Biochemist: A phenylalanine in one of the target's loops sits against CDR3 of our starting nanobody. The target is a carrier domain-containing protein from Gammaproteobacteria.

Target: MCFKAGNDELDTVKNLMLMALRAAIAQALDVEMDELEPEQRLVEDLAMDADKRAELVELIADTFDGLTLDLDALETIGQIYEAVVLEEFRDLEAQAAATGELAA

Starting nanobody: QVQLVESGGGLVQAGGSLRLSCAASGYTGRFKIEGWFRQAPGKEREGVAAMIISTGTTLYADSVKGRFTISRDKGKNTVYLQMDSLKPEDTATYYCAAARFRGGIGSALQWGQGTQVTVSS

Modelled complex:
Amino acid sequence: MCFKAGNDELDTVKNLMLMALRAAIAQALDVEMDELEPEQRLVEDLAMDADKRAELVELIADTFDGLTLDLDALETIGQIYEAVVLEEFRDLEAQAAATGELAA
Amino acid sequence: QVQLVESGGGLVQAGGSLRLSCAASGYTGRFKIEGWFRQAPGKEREGVAAMIISTGTTLYADSVKGRFTISRDKGKNTVYLQMDSLKPEDTATYYCAAARFRGGIGSALQWGQGTQVTVSS
């Protein structure tokens, strides 16, 4: 497993966020983090059942401070990644714009 | 506000050990990842070790696996990096880092000031 600082602070946060998300998925679905691939389907490939789904929902909420995803609307690992990244980066971009010179 | 303060750096001979500490002051309940990065002169900052708070998962750079151990004392709000079998290529400034998500303005990633580790042959 490889983890790196990104090219700037936003990239670093994104990388850390994805590592935390992979850890949550791995724990909930009882798989190893390095076995996760974006194309894998939660039900068909990773055998997510109702108990595992509930644990994943709880771990995502714990990890991302109450973030609630509609897992019924998501089919693959990659879709989870996109949904979480979109929510977290949208909040960061909105906050940066509200404080003015975010590039400074 | 939260401050992260590293300690425990210094000069050590190759093969030796150091234990870095990162003490957090202030409210830390929103941190979801705590860990260590390092940067040597002329190189990019790289991740060394991290702990995912929600799962207890520990992560290590390949270059330090089996030699470094991250641990956390929850009661003291302190994260440790035990560094054994140190090599000259471990020489760097080591930074404690903590991340939270969906946090307030300008606070997704918090860094410490850094502590120098120098490994002589």
């Amino acid at each position: 497993m490889c983890f790196k600082a990104g090219n700037d602070e936003l990239d670093t946060v994104k990388n850390l966020m994805l590592m935390a998300l992979r850890a949550a998925i791995a724990q909930a679905l009882d798989v190893e983090m390095d076995e996760l691939e974006p194309e894998q389907r939660l039900v068909e490939d990773l055998a997510m059942d109702a108990d595992k789904r509930a644990e994943l929902v709880e771990l995502i909420a714990d990890t991302f401070d109450g973030l609630t995803l509609d897992l019924d609307a998501l089919e693959t690992i990659g879709q989870i990644y996109e949904a979480v990244v979109l929510e977290e980066f949208r909040d960061l971009e909105a906050q940066a714009a509200a404080t003015g010179e975010l590039a400074a | 506000q939260v401050q992260l303060v590293e300690s425990g750096g210094g000069l050590v001979q190759a093969g030796g050990s150091l234990r870095l500490s990162c003490a957090a002051s202030g409210y830390t309940g929103r941190f979801k990842i705590e860990g260590w990065f390092r940067q040597a002169p002329g190189k990019e900052r790289e991740g060394v070790a991290a702990m995912i708070i929600s799962t207890g998962t520990t992560l290590y750079a390949d270059s330090v696996k089996g030699r470094f151990t991250i641990s956390r004392d929850k009661g003291k709000n302190t994260v440790y990096l035990q560094m054994d079998s140190l090599k000259p290529e471990d020489t760097a400034t080591y930074y404690c880092a903590a991340a939270r998500f969906r946090g307030g303005i300008g606070s997704a990633l918090q860094w410490g000031q850094g502590t120098q580790v120098t490994v002589s042959s």

Structural biologist: That is the target's F64, beside D65 and a largely nonpolar helical surface. Every structure and binding effect here is inferred by computation, not observed. Numbering runs sequentially along each chain, without an antibody scheme.

Biochemist: Does I105Y, in CDR3, retain, exceed or fall short of the starting design's binding?

Structural biologist: It is predicted to retain it. Isoleucine rests on the target's Q95 and T99, while tyrosine finds no stable partner, so that contact seems dispensable. The starting design remains the current lead.

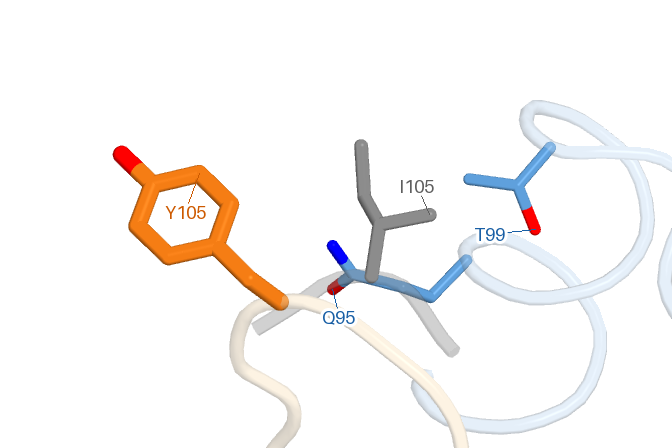
I105Y near the target's Q95 and T99, with the old side chain gray, the new one orange and target residues blue. These views use one predicted model apiece and draw its polar contacts as dashes; the text goes by what most predictions agree on, which may be fewer bonds.

Biochemist: If I33V in CDR1 were the only difference, would binding stay the same?

Structural biologist: No, predicted binding increases. Valine only grazes the target's L16 and A20, where isoleucine packs, but the binder's F101 now reaches L16. Perhaps the smaller residue lets its neighbors settle. This becomes the current lead.

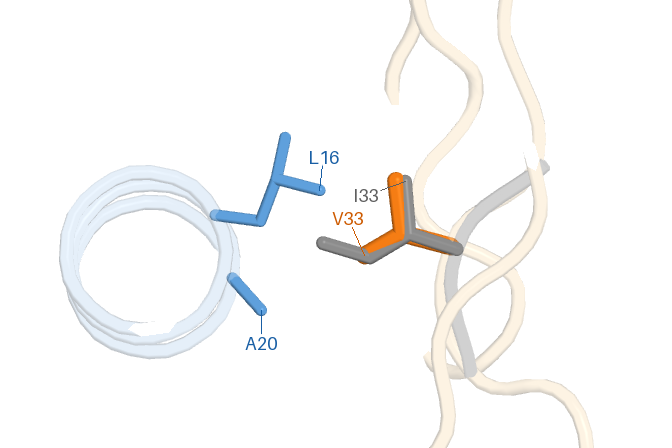
I33V beside the target's L16 and A20.

Biochemist: Would you keep or drop L109F, in CDR3?

Structural biologist: Drop it; predicted binding suffers. The ring adds the target's E9 and L16 to leucine's partners, T12 and V13, but the binder's R45 loses target A5 and its I52 loses target A23. The bulk may shift the whole nanobody.

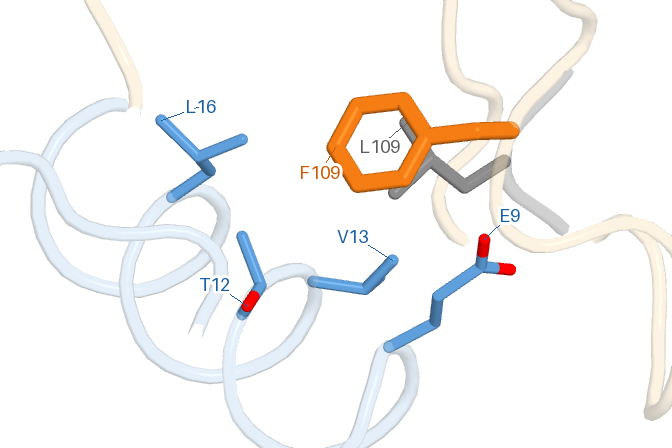
L109F with the target's E9, T12, V13 and L16.

Biochemist: Is binding enhanced by F101L with R102E, both in CDR3?

Structural biologist: No, it is diminished in the model. Leucine keeps the target's M17 and F64 and gains E88 and F89, but gives up V13, L16, A20 and T63. Glutamate loses arginine's contact with target D65 and its backbone hydrogen bond to E88. Either edit could be responsible.

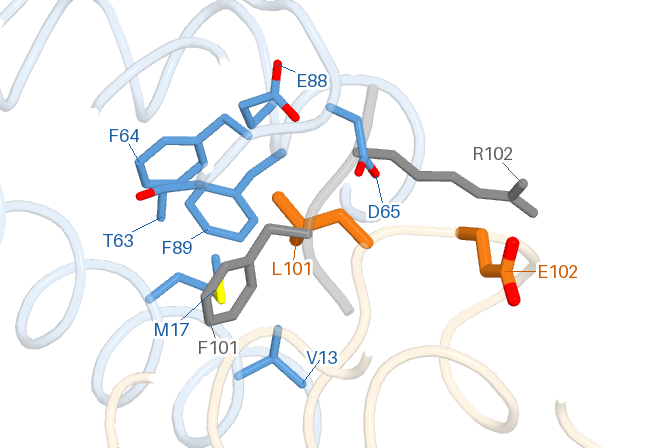
F101L and R102E among the target's M17, F64, D65 and E88.

Biochemist: Does T57F, in CDR2, improve complementarity?

Structural biologist: No, predicted binding worsens sharply. Phenylalanine keeps threonine's contact with the target's A23 and adds M33. The contacts don't explain the drop, though the ring may be too large here.

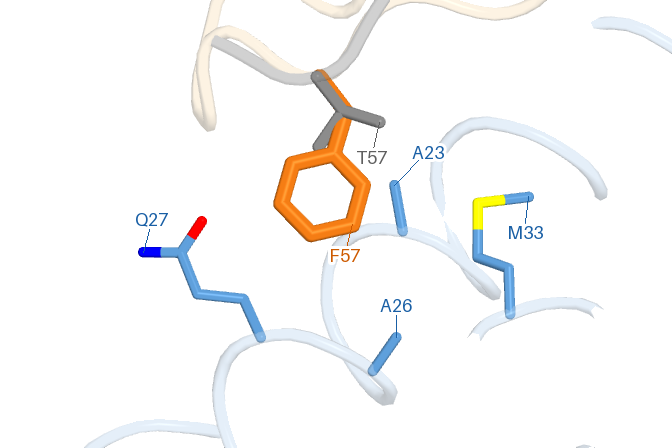
T57F near the target's A23 and M33.

Biochemist: Briefly, how do G103R and S107P together in CDR3 change binding?

Structural biologist: They boost it, by prediction. Glycine only brushes the target's E88 and D91; arginine forms a salt bridge with E87, lies along D65 and L67, and makes a backbone hydrogen bond to D65, despite the like charge of R90 nearby. Proline trades serine's hydrogen bond to target E88 for packing on V13, E88 and F89, and may stiffen the loop. Their shares can't be separated, and both enter the current lead.

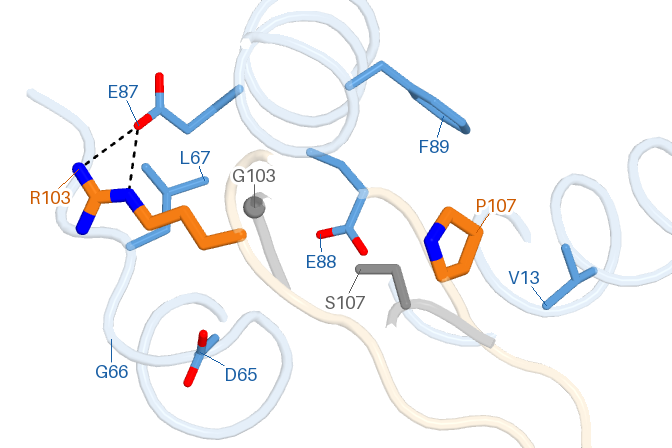
G103R and S107P with the target's V13, D65, E87, E88 and F89.

Biochemist: Does the CDR3 mutant A99L, F101E, R103E match, exceed or trail the current lead?

Structural biologist: It roughly matches it in predicted binding. Leucine packs on the target's V13, L16 and M17, where alanine makes little contact. But E101 abandons the phenylalanine's nonpolar site for a spot near the like charges of target D65 and E88, and E103 loses all of arginine's contacts. Leucine may offset those losses. The current lead stands.

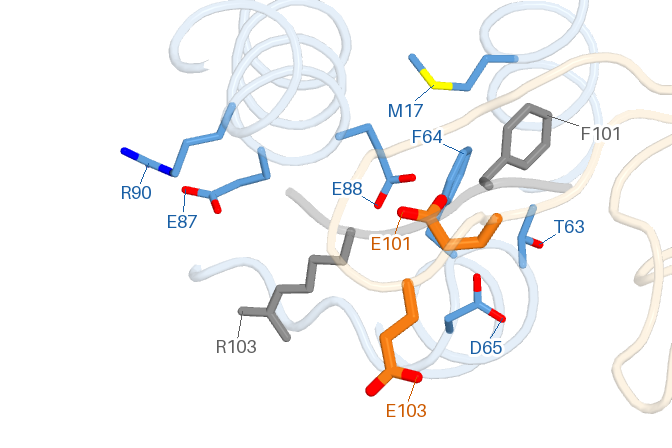
F101E and R103E near the target's F64, D65, E87 and E88.

Biochemist: With T55V in CDR2 as the only difference, would binding stay the same?

Structural biologist: Yes, it is expected to. Valine has threonine's branched shape and touches the same target residues, A23, Q27 and L59, so the hydroxyl appears unnecessary. The current lead keeps threonine.

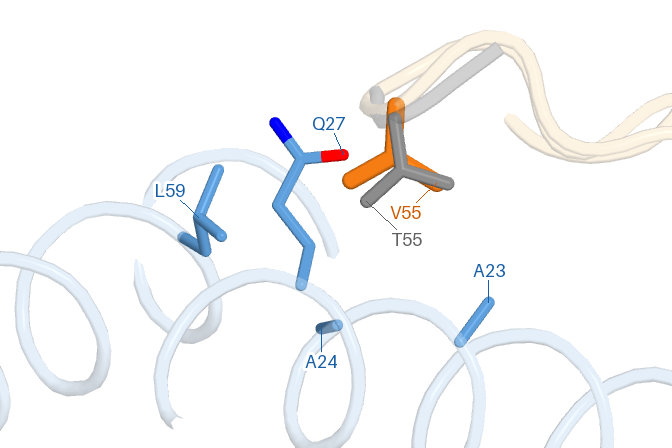
T55V against the target's A23, Q27 and L59.

Biochemist: And T55S: keep it or drop it?

Structural biologist: Drop it; modelled binding suffers badly. Serine loses the target's A23 and L59 and only skims Q27, while the binder's V33 and I52 also lose packing. Taken with valine, this suggests the methyl branch is what counts.

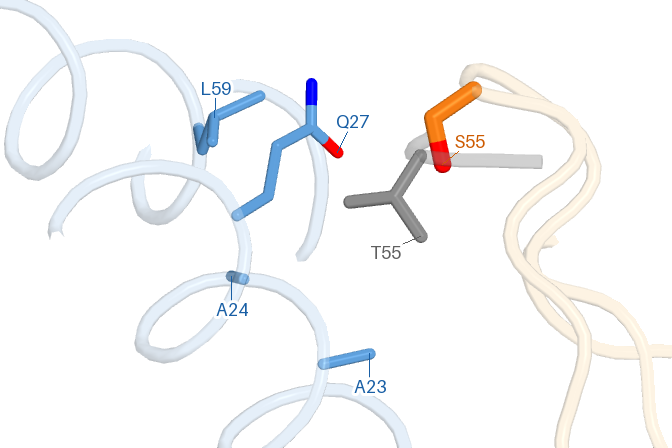
T55S near the target's A23, Q27 and L59.

Biochemist: Is binding enhanced by E34V in CDR1, S54V in CDR2 and A108L in CDR3?

Structural biologist: Yes, the prediction is enhanced binding. V54 replaces serine's hydrogen bond to the target's T63 with packing on D62 and T63. Position 34 has no lasting target contact either way, and L108 loses alanine's faint touch on target V13. V54 is the visible gain, but the others could act indirectly. All three join the current lead.

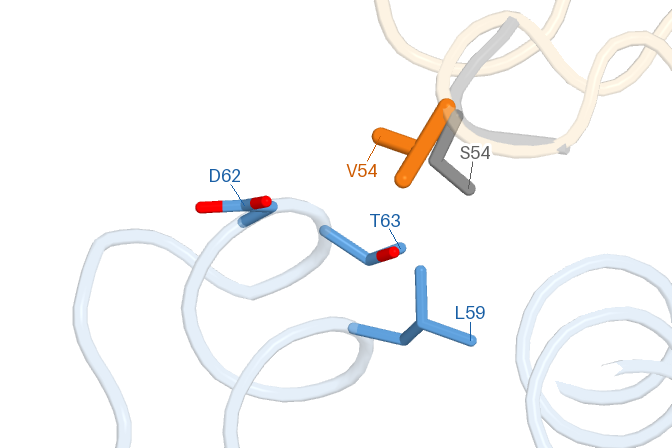
S54V beside the target's D62 and T63.

Biochemist: Does G104R, in CDR3, improve the fit?

Structural biologist: No, predicted binding is about unchanged. Glycine's backbone hydrogen-bonds to the backbone of the target's E87, E88, D91 and L92. Arginine keeps that pattern, with R90 replacing L92, and adds a salt bridge to D91, perhaps too exposed to pay. Glycine stays.

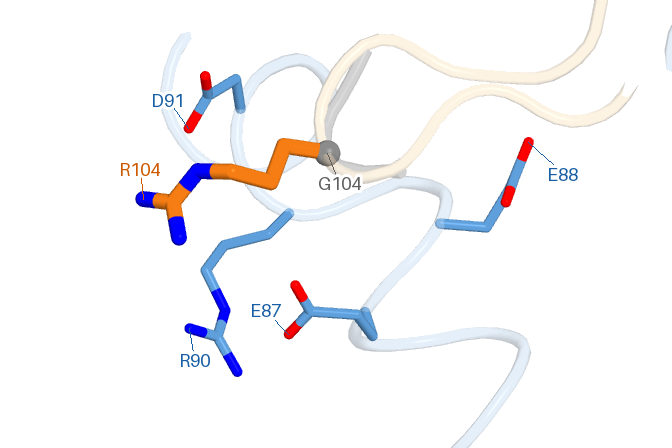
G104R with the target's E87, E88, R90 and D91.

Biochemist: What do K32R in CDR1, L59I in CDR2 and L109R in CDR3 do together?

Structural biologist: They severely erode predicted binding. R32 reproduces lysine's hydrogen bond to the target's D62 backbone and its packing on T63. I59 keeps target M19 and M33 but loses M1. R109 gains a salt bridge to target E9 while surrendering packing on E9, T12 and V13. I suspect that exchange, though it isn't isolated.

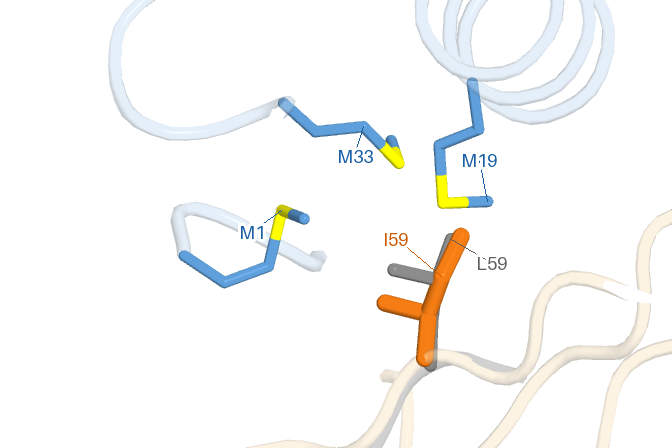
L59I near the target's M1, M19 and M33.

Biochemist: Does I52V with L59I, both in CDR2, retain, exceed or fall short of the current lead's binding?

Structural biologist: It retains it in the model, and neither edit is adopted. Valine covers the target's M19, A20 and A23 as isoleucine does, and the binder's A50 gains M19. I59 again loses target M1, so L59I alone probably doesn't explain the previous mutant.

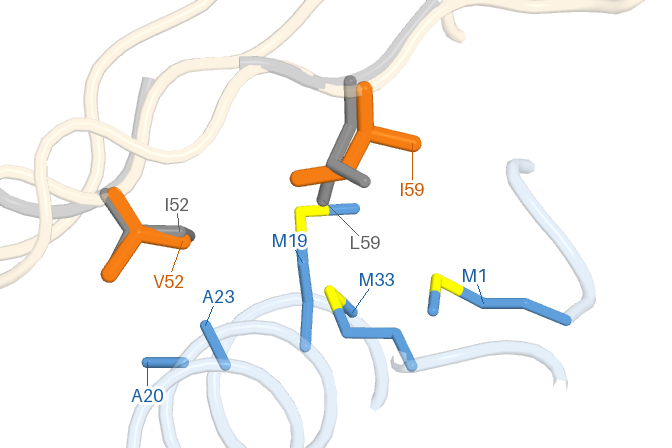
I52V and L59I with the target's M1, M19, A20, A23 and M33.

Biochemist: If only F101L and G104Y differed, would binding stay the same?

Structural biologist: No, computed binding falls steeply. Leucine holds the target's M17 and F64 but not A20 or T63. Tyrosine loses glycine's backbone hydrogen bonds and hardly reaches target E88. Arginine is tolerated at 104, so glycine isn't essential; the ring may disturb the loop, though F101L could share the blame.

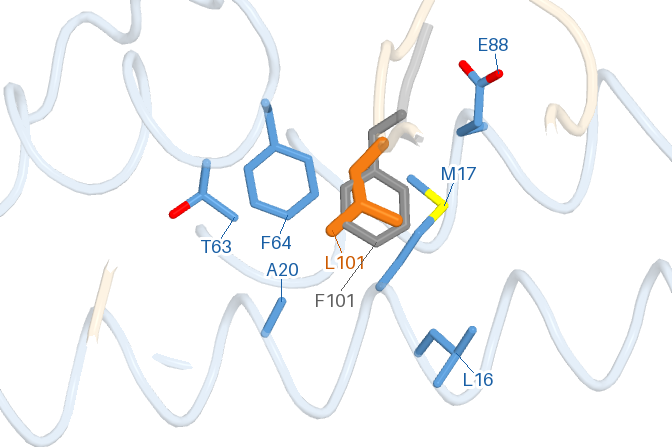
F101L among the target's M17, A20, T63 and F64.

Biochemist: Keep or drop L59F, R103K and L109P?

Structural biologist: Drop them; predicted binding is far worse. No reliable bound arrangement emerges, so the new contacts can't be read. The edits disturb residues facing the target's methionines, its D65 and E87, and its T12 and V13, all at once.

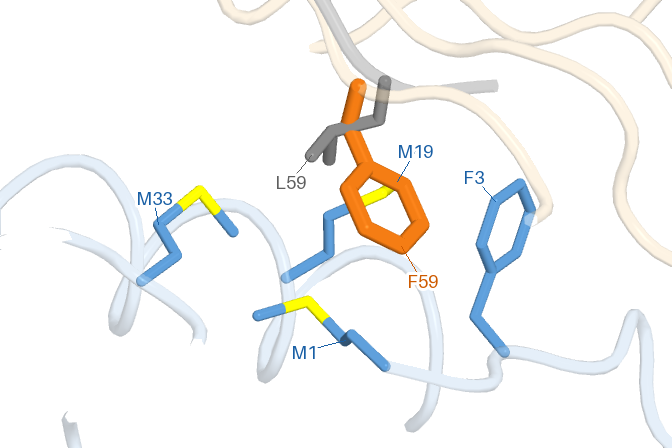
L59F with the target's M1, F3, M19 and M33.

Biochemist: Is binding enhanced by G106A, in CDR3?

Structural biologist: No, it is predicted to weaken. Glycine hydrogen-bonds backbone to backbone with the target's E88. Alanine loses that and only grazes L92 and Q95, while the binder's R102 and G104 lose backbone bonds to target E88 and E87 respectively. Even a methyl seems to upset the loop.

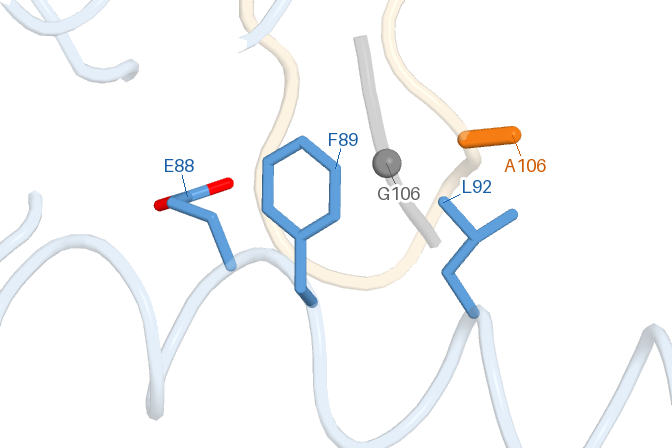
G106A near the target's E88, F89 and L92.

Biochemist: Does G106Q improve complementarity?

Structural biologist: No, modelled binding worsens. Glutamine makes no stable target contact, the binder's R102 again loses its bond to target E88, and its R103 leaves target D65. The loop may need glycine's tight fit or unusual backbone angles.

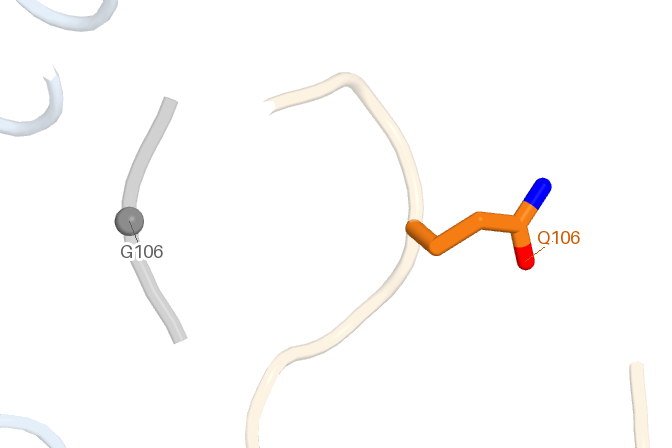
G106Q, with the old binder laid onto the new pose and no target residue close enough to draw.

Biochemist: How do V54G, R102S and G106D change binding?

Structural biologist: They greatly erode it, by prediction. G54 loses valine's packing and just brushes the target's D62. S102 touches target D65 instead of bonding to E88, and D106 loses glycine's bond to E88. That fits the other edits at 106, but each change may contribute.

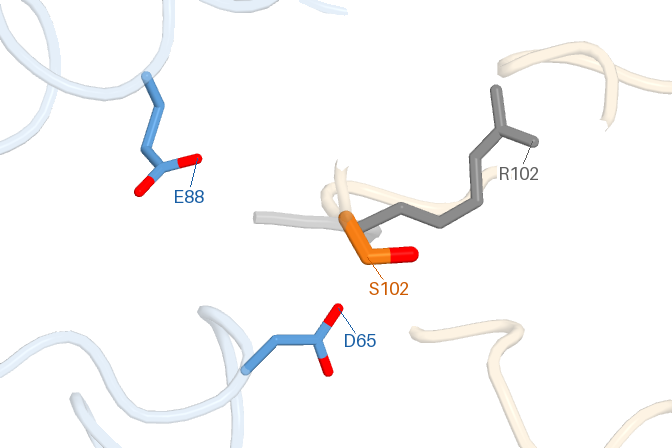
R102S between the target's D65 and E88.

Biochemist: Does V33L with R102S and I105P retain, exceed or fall short of the current lead's binding?

Structural biologist: It falls short in the prediction. Leucine touches the target's L16 as valine does. Serine hydrogen-bonds to target D65 rather than E88, and the binder's R103 loses D65. Proline, lacking an amide hydrogen, loses the backbone bond I105 now makes with target E88. Disrupted CDR3 bonding is a plausible cause.

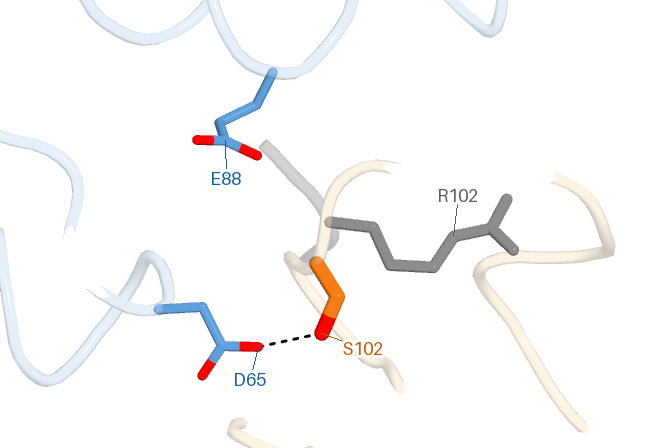
R102S with the target's D65 and E88.

Biochemist: Which design comes out best overall?

Structural biologist: The one carrying I33V, E34V, S54V, G103R, S107P and A108L. It is predicted to bind far better than the start, with a confidently modelled interface.

Final nanobody: QVQLVESGGGLVQAGGSLRLSCAASGYTGRFKVVGWFRQAPGKEREGVAAMIIVTGTTLYADSVKGRFTISRDKGKNTVYLQMDSLKPEDTATYYCAAARFRRGIGPLLQWGQGTQVTVSS

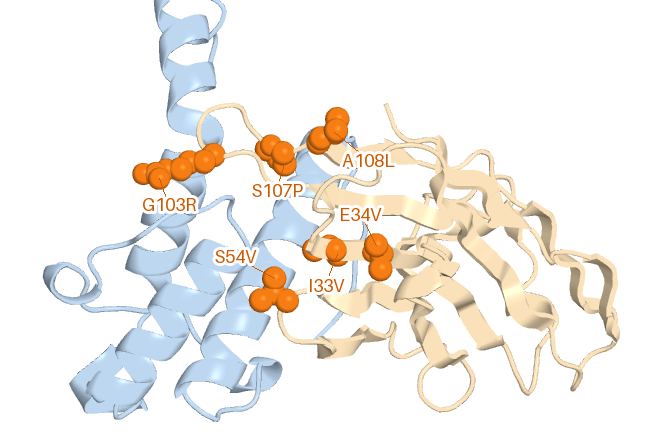
The final complex, target pale blue and binder pale orange, with side chains that differ from the start as orange spheres.

Biochemist: So what does this target want from a binder?

Structural biologist: The predictions favor modest nonpolar side chains against its helices: valine at binder position 33 for L16, isoleucine or valine at 52 for M19, A20 and A23, threonine or valine at 55 for A23 and Q27, and leucine at 109 for T12 and V13. Valine at 54 and phenylalanine at 101 cover the region around target T63, though neither is tested alone.

They also favor a CDR3 whose backbone bonds to the target around E88, with glycine at 106 and, as a pair, arginine at 103 toward E87 and proline at 107 against V13 and F89. They argue against phenylalanine at 57 or 109, serine at 55 and replacing G106. An added salt bridge or wider contact does not by itself mean better predicted binding.